Nanobody replacements at a strand and loop of a bacterial galectin

The surface that this nanobody covers on its target, a bacterial galectin, consists mainly of an exposed beta strand and a neighbouring proline-rich loop. All structures and binding outcomes here are computed predictions, not measurements.

Target sequence: MATFKLNHMIFCDHVCETSGKVNMLGIFTTIWARQFPCQHPQFFIAISLSGQPNEHTFRLQFRDTSGNFILPPTPELKFRCPEFGEANVNVRIDGLRIQKPGFVAVEVFVDGEKLGEKDLIANQTS

Starting nanobody: QVQLQESGGGLVQAGGSLRLSCAASGSILVMDAMGWYRQAPGKQRELVAHSILGKPLKYADSVKGRFTISRDNAKNTVYLQMNSLKPEDTAVYYCNAALKVSPYQLDIYWGQGTQVTVSS

Folding the sequences together gives this model.
Amino acid sequence: MATFKLNHMIFCDHVCETSGKVNMLGIFTTIWARQFPCQHPQFFIAISLSGQPNEHTFRLQFRDTSGNFILPPTPELKFRCPEFGEANVNVRIDGLRIQKPGFVAVEVFVDGEKLGEKDLIANQTS
Amino acid sequence: QVQLQESGGGLVQAGGSLRLSCAASGSILVMDAMGWYRQAPGKQRELVAHSILGKPLKYADSVKGRFTISRDNAKNTVYLQMNSLKPEDTAVYYCNAALKVSPYQLDIYWGQGTQVTVSS
């Protein structure tokens, strides 16, 4: 059974394509806010996957350090993986409310199985 | 740009009814998923009801038989009919929508929330 590989997960302000290339603008690891709760207006999660070709499903989950869901799991997205190369899947999140400083584990699922995760960090400025 | 606007919240006595609505403006495309989540003070946000095109409706166990989700796809609007309300239903109710913009991009939107308060 071929296993999918999570090649990268990048948080950024914007993702766009120019001449078949992906641009990731404003790459960050941490959301900084003066006060919590706060609302982040928009950002992207840029994800690259490789594995068996043809149609698969993708979704995300968002958990805090206690294992509780911060946001509901996303719906499943059907995507096609090329025979050679990577599938790029971008998730735009608009209106994220963050209740307190801490970590949000962003978990990637392909065909219902967890592939990997990365922390989104929320810190308070002085 | 896509914006979600919730309405229909308010104060109601236990046993009463409310109908929430949420319109996704700024999109020509029908949302692939729309749903309702709620957050009570000091608690985490939880799913209430969710509608994904082509899939069965999903409800939290605590609201089954009392709440009904429905959609008007032509208006990109989701509704939540809440009957037999209980004080424990008191929360801010959030609209959520997801749009598959392409096979490679998923957009997720959250509304600002509408307060529902159920007095005993």

Numbering is sequential along each chain. The binder's third antigen-binding loop, CDR3, and the framework just after it pair backbone to backbone with target N90, R92 and D94. Nearby binder side chains rest on the target loop from L71 to P75.

Round 1 makes the replacement K100L in CDR3, where the lysine lies against target L77. If K100L is introduced, the predicted verdict for binding is severe impairment. The binder can no longer be placed reliably, so there are no contacts to explain the loss.

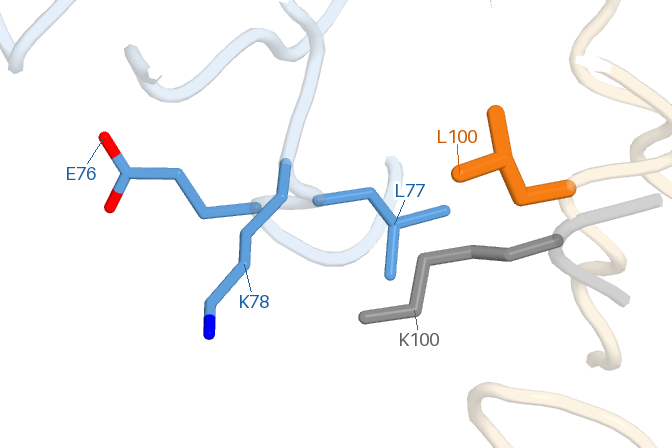
K100L near target E76, L77 and K78, with the old side chain gray, the new one orange and target residues blue. Each close-up shows one of several predicted models, with close polar atoms joined by dashes; the text goes by what most predictions agree on, which may be fewer bonds.

Round 2 tries D107V, replacing a CDR3 aspartate that forms a salt bridge with target R92. With D107V in place, the binder is predicted to fall far short of the running best. No dependable binding arrangement emerges, plausibly because valine cannot pair with the arginine's charge.

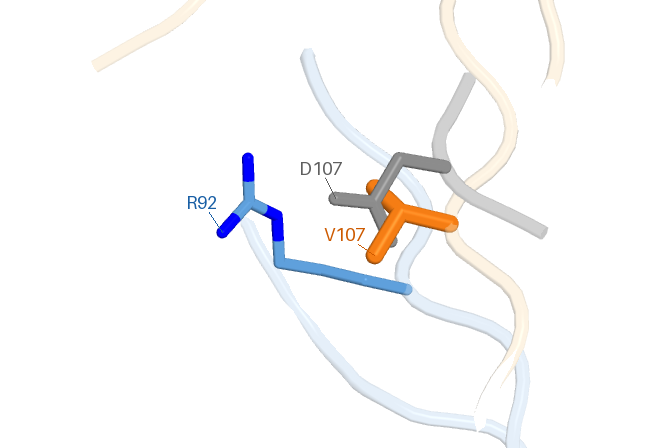
D107V beside target R92.

Round 3 makes L57I at a CDR2 position with no lasting target contact. The variant is predicted to bind more tightly than the running best, and L57I is carried forward. Isoleucine also stays clear of the target, so contacts do not explain the gain.

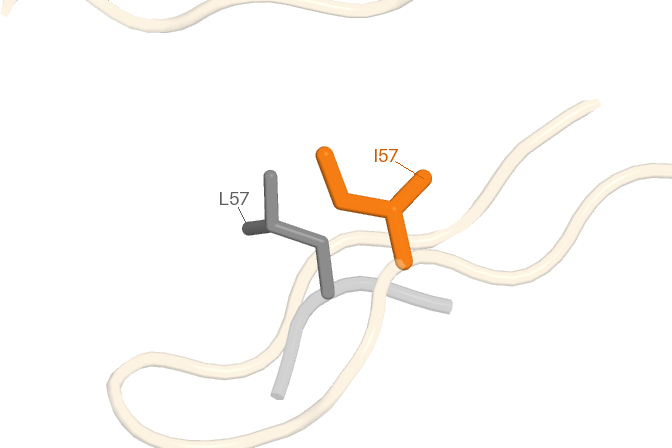
L57I, with no target residue close enough to draw.

Round 4 tests H50V in CDR2, where histidine touches target P72 and P73 and hydrogen-bonds to the latter's backbone. Set against the running best, its computed binding is inferior. The binder shifts, valine meets target P75, and framework contacts with target R97 and Q99 disappear. Histidine's reach and polarity probably help to position the binder on the loop.

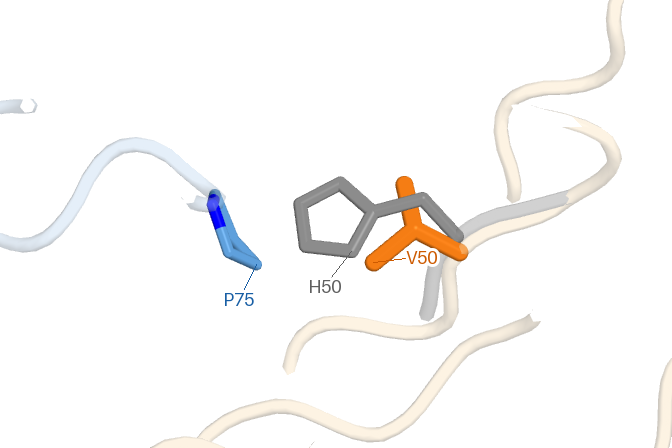
H50V near target P75, with the old binder laid onto the new pose.

Round 5 introduces Q105I at a CDR3 glutamine resting on target N90. In the prediction, Q105I appears to compromise binding badly. Isoleucine contacts target F44 instead, and the binder moves, giving up framework contacts with target R97 and Q99. A hydrophobic side chain may be a poor partner for the polar asparagine.

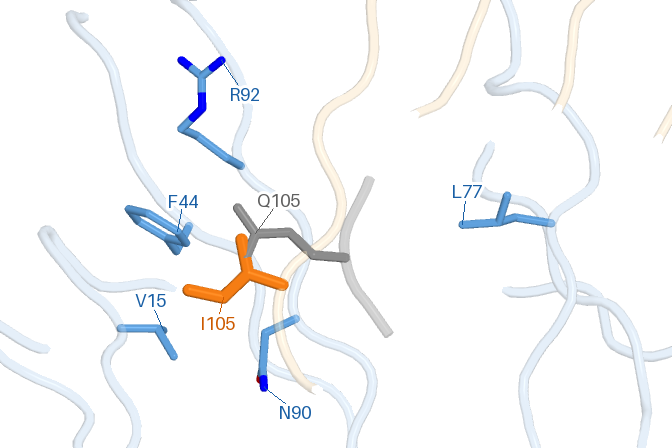
Q105I among target F44, N90 and R92.

Round 6 makes K100I, at a lysine that in the running best touches target P75 and L77. If K100I is introduced, the expected verdict is improvement, and the replacement is kept. Isoleucine holds both contacts, and binder Y94 gains a hydrogen bond to target R97. Since leucine fares so badly here, hydrophobicity alone is an unlikely explanation. Isoleucine's branching near the backbone may fit better, although the leucine variant also lacks L57I.

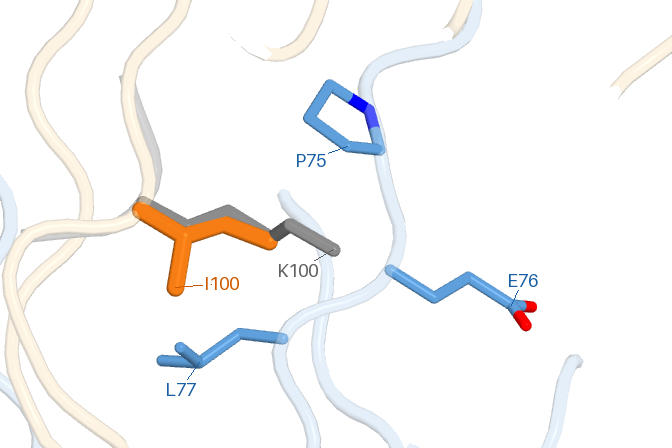
K100I beside target P75, E76 and L77.

Round 7 tries V30P in CDR1, where valine has no regular contact with the target. With V30P in place, the binder matches the running best in predicted binding, and the replacement is not adopted. Proline makes no regular contact either, and the loop seems to tolerate its rigidity.

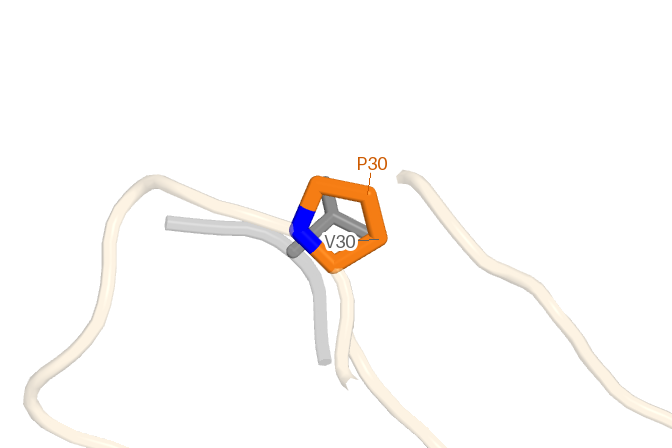
V30P, with no target residue within drawing range.

Round 8 tests Y109V, replacing a CDR3 tyrosine that hydrogen-bonds to target R92 and leans on target D94. The variant is modelled as binding less tightly than the running best. Valine still touches the aspartate but lacks the hydrogen bond, and binder Y94 and W110 lose contact with target R97 and I70, respectively. The cost may lie partly in this loosening of the neighbouring framework.

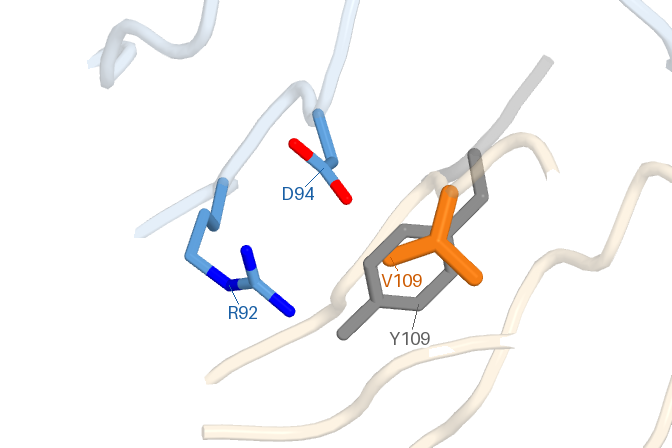
Y109V beside target R92 and D94.

Round 9 makes Y104S in CDR3. The tyrosine touches target F79, hydrogen-bonds to the backbone of target R80, and pairs through its own backbone with target N90. Compared with the running best, the variant's predicted binding is about the same, so it is set aside. Serine retains only the backbone pairing, which suggests that the ring's contacts are dispensable.

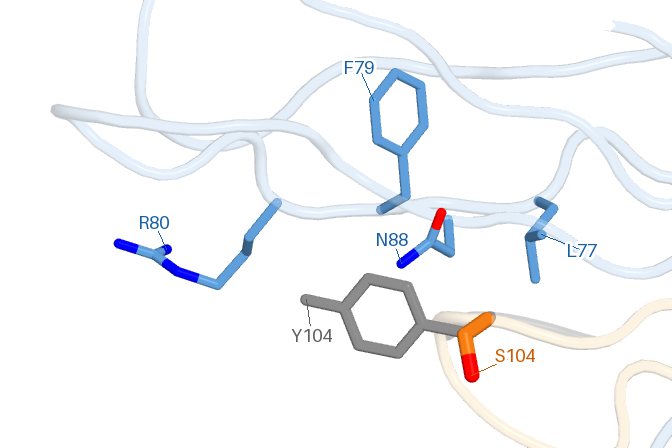
Y104S near target L77, F79, R80 and N88.

Round 10 introduces A98L at a CDR3 alanine that sits against target P75. As modelled, A98L appears to weaken binding greatly. Leucine reaches target T74 as well as P75, but its bulk probably crowds a place where a methyl group suffices.

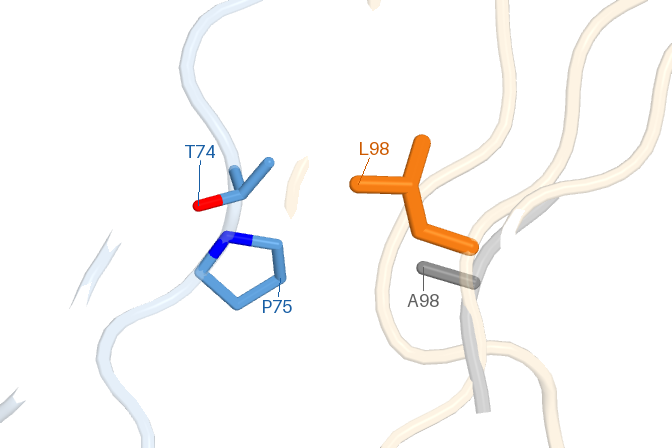
A98L against target T74 and P75.

Round 11 combines V30P, V101E and Y104S. Neither valine, in CDR1 or CDR3, has a steady partner, while the tyrosine contacts target F79, R80 and N90. If these replacements are introduced, the computed verdict is improvement, and all three are carried forward. Binder P30 and E101 make no steady contact, and S104 keeps its backbone bond. The other two replacements are each neutral alone, which points to V101E or to a combined effect. Glutamate might suit the positive charge of target R92 at a distance, but no contact establishes this.

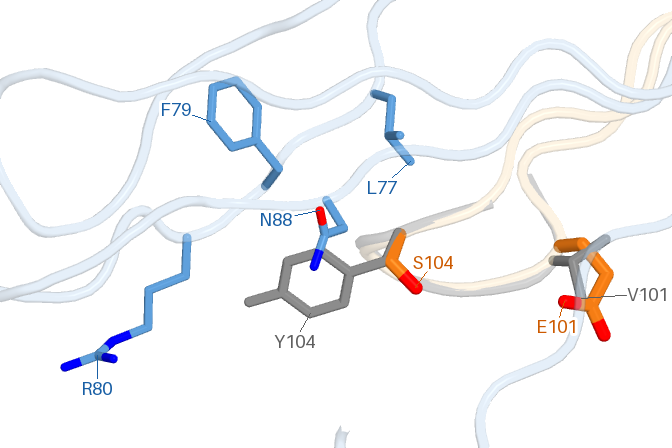
Y104S and V101E near target L77, F79, R80 and N88.

Round 12 tries S104R, where serine offers only the backbone bond to target N90. With S104R in place, the binder is expected to match the running best, and serine stays. Arginine keeps that bond and adds a salt bridge to target E17. The cost of restraining and desolvating a long charged side chain may cancel the benefit.

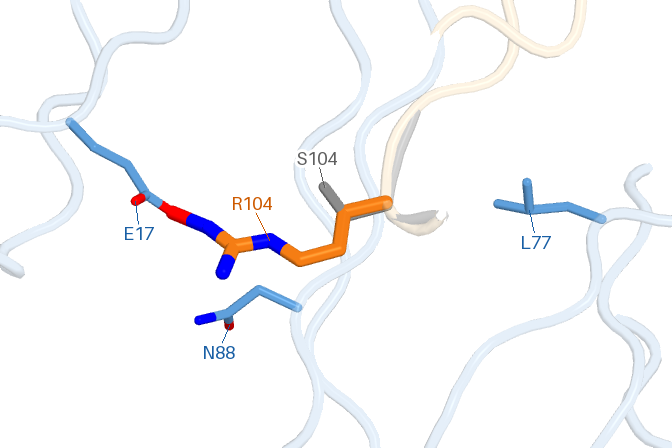
S104R with target E17, L77 and N88.

Round 13 makes S104G at the same serine, paired with target N90. This variant is predicted to bind less tightly than the running best. The backbone bond survives, so the likely cause is glycine's flexibility, which makes an ordered strand more costly to form.

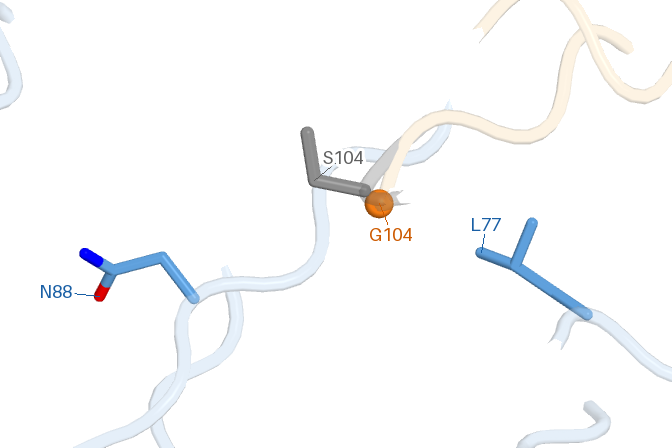
S104G near target L77 and N88.

Round 14 combines M31F in CDR1 with E101R and S104Y. Of the old residues, only the serine has a steady partner, target N90. Set against the running best, the variant's modelled binding is inferior. Binder F31 remains unengaged, Y104 regains target F79 and R80, and R101 comes close to target R92. Binder Q105 and I108 lose contact with target N90 and T74, respectively. Repulsion between the arginines is a reasonable suspect, though no variant isolates it.

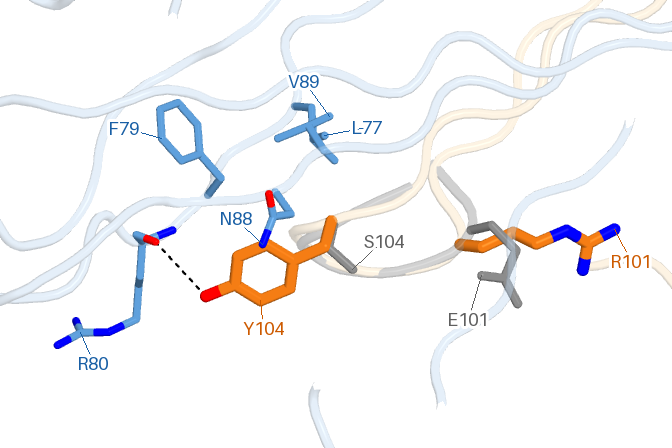
S104Y and E101R near target F79, R80, N88 and V89.

Round 15 tests Y109L, with the tyrosine now touching only target D94. In the prediction, Y109L appears to be neutral, and tyrosine stays. Leucine merely grazes target R92 and D94, while binder Q1 engages that arginine and binder A33 and L47 leave the proline loop. An aromatic ring thus seems unnecessary. The difference from valine may reflect side-chain shape or the changed background.

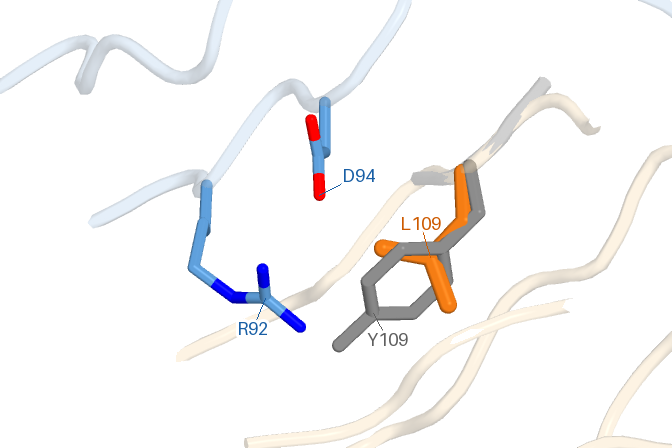
Y109L beside target R92 and D94.

Round 16 makes I108R in CDR3. The isoleucine nestles among target F62, T74, V91 and I93, and its backbone pairs with target R92 and D94. If I108R is introduced, the predicted verdict is severe impairment. The binder has no reliable placement, most likely because this largely hydrophobic pocket cannot accommodate a long, charged side chain.

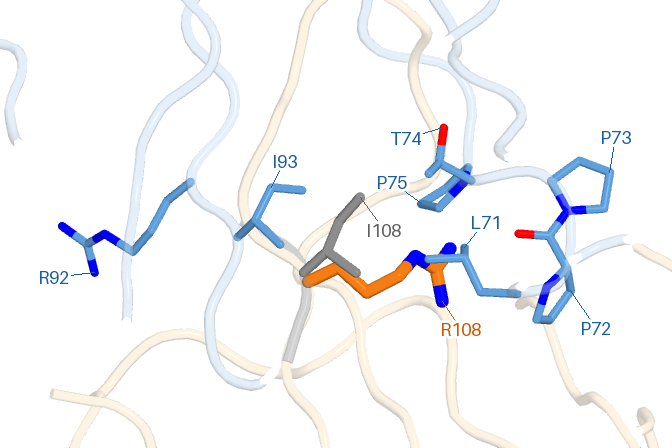
I108R laid onto the earlier design's pose, near target L71 to P75, R92 and I93.

Round 17 combines I52E, S104F and L106Y. Binder I52, in CDR2, touches target P75; S104 pairs with target N90; and L106 touches target T74 while pairing with target N90 and R92. With these in place, the binder is predicted to underperform the running best by a wide margin. It shifts on the target, although the backbone pairing persists. Glutamate only brushes target E76 and K78, and phenylalanine meets target E17. Tyrosine reaches target F58, L77 and V89 and hydrogen-bonds to the backbone of target K78. Lost nonpolar cover on the proline loop or extra bulk along the strand could be responsible, but the effects cannot be separated.

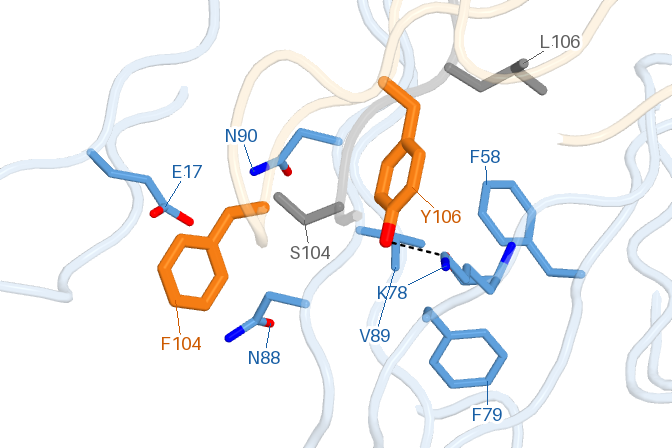
L106Y and S104F among target E17, F58, K78, V89 and N90.

The best design overall comes from round 11 and carries V30P, L57I, K100I, V101E and Y104S. Its predicted binding is far better than that of the starting nanobody, and its interface is modelled with confidence.

Final nanobody: QVQLQESGGGLVQAGGSLRLSCAASGSILPMDAMGWYRQAPGKQRELVAHSILGKPIKYADSVKGRFTISRDNAKNTVYLQMNSLKPEDTAVYYCNAALIESPSQLDIYWGQGTQVTVSS

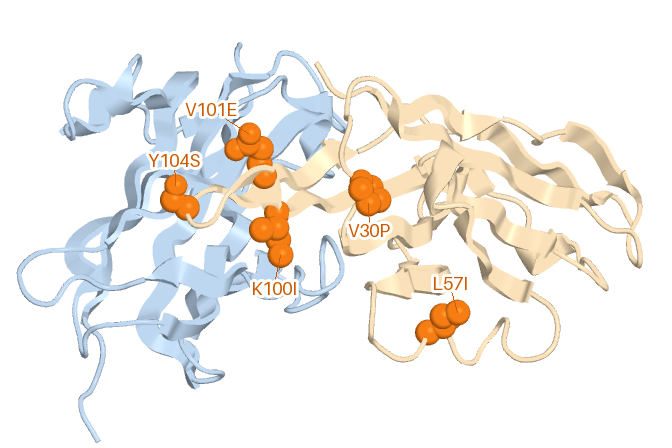
The whole final complex, with the target pale blue, the binder pale orange and side chains that differ from the start as orange spheres.

The predictions favor a binder whose residues 104, 106, 108 and 110 pair through their backbones with target N90, R92 and D94. Along that stretch they favor hydrophobic I108 in the pocket by target F62, acidic D107 against target R92, and polar Q105 over target N90. Binder L106 and W110 supply nonpolar cover, though neither is tested alone. Binder position 104 accepts serine, tyrosine or arginine, and position 109 accepts tyrosine or leucine.

At the target's proline loop, the predictions favor a close fit, with a small alanine at binder position 98, isoleucine at 100 and histidine at 50. Isoleucine at 57 helps for reasons the contacts do not show, and glutamate at 101 belongs to a favorable combination. They argue against charge at 108, bulk at 98, leucine at 100, glycine at 104, isoleucine at 105 and valine at 50, 107 or 109. Less certainly, they also disfavor a positive charge at 101.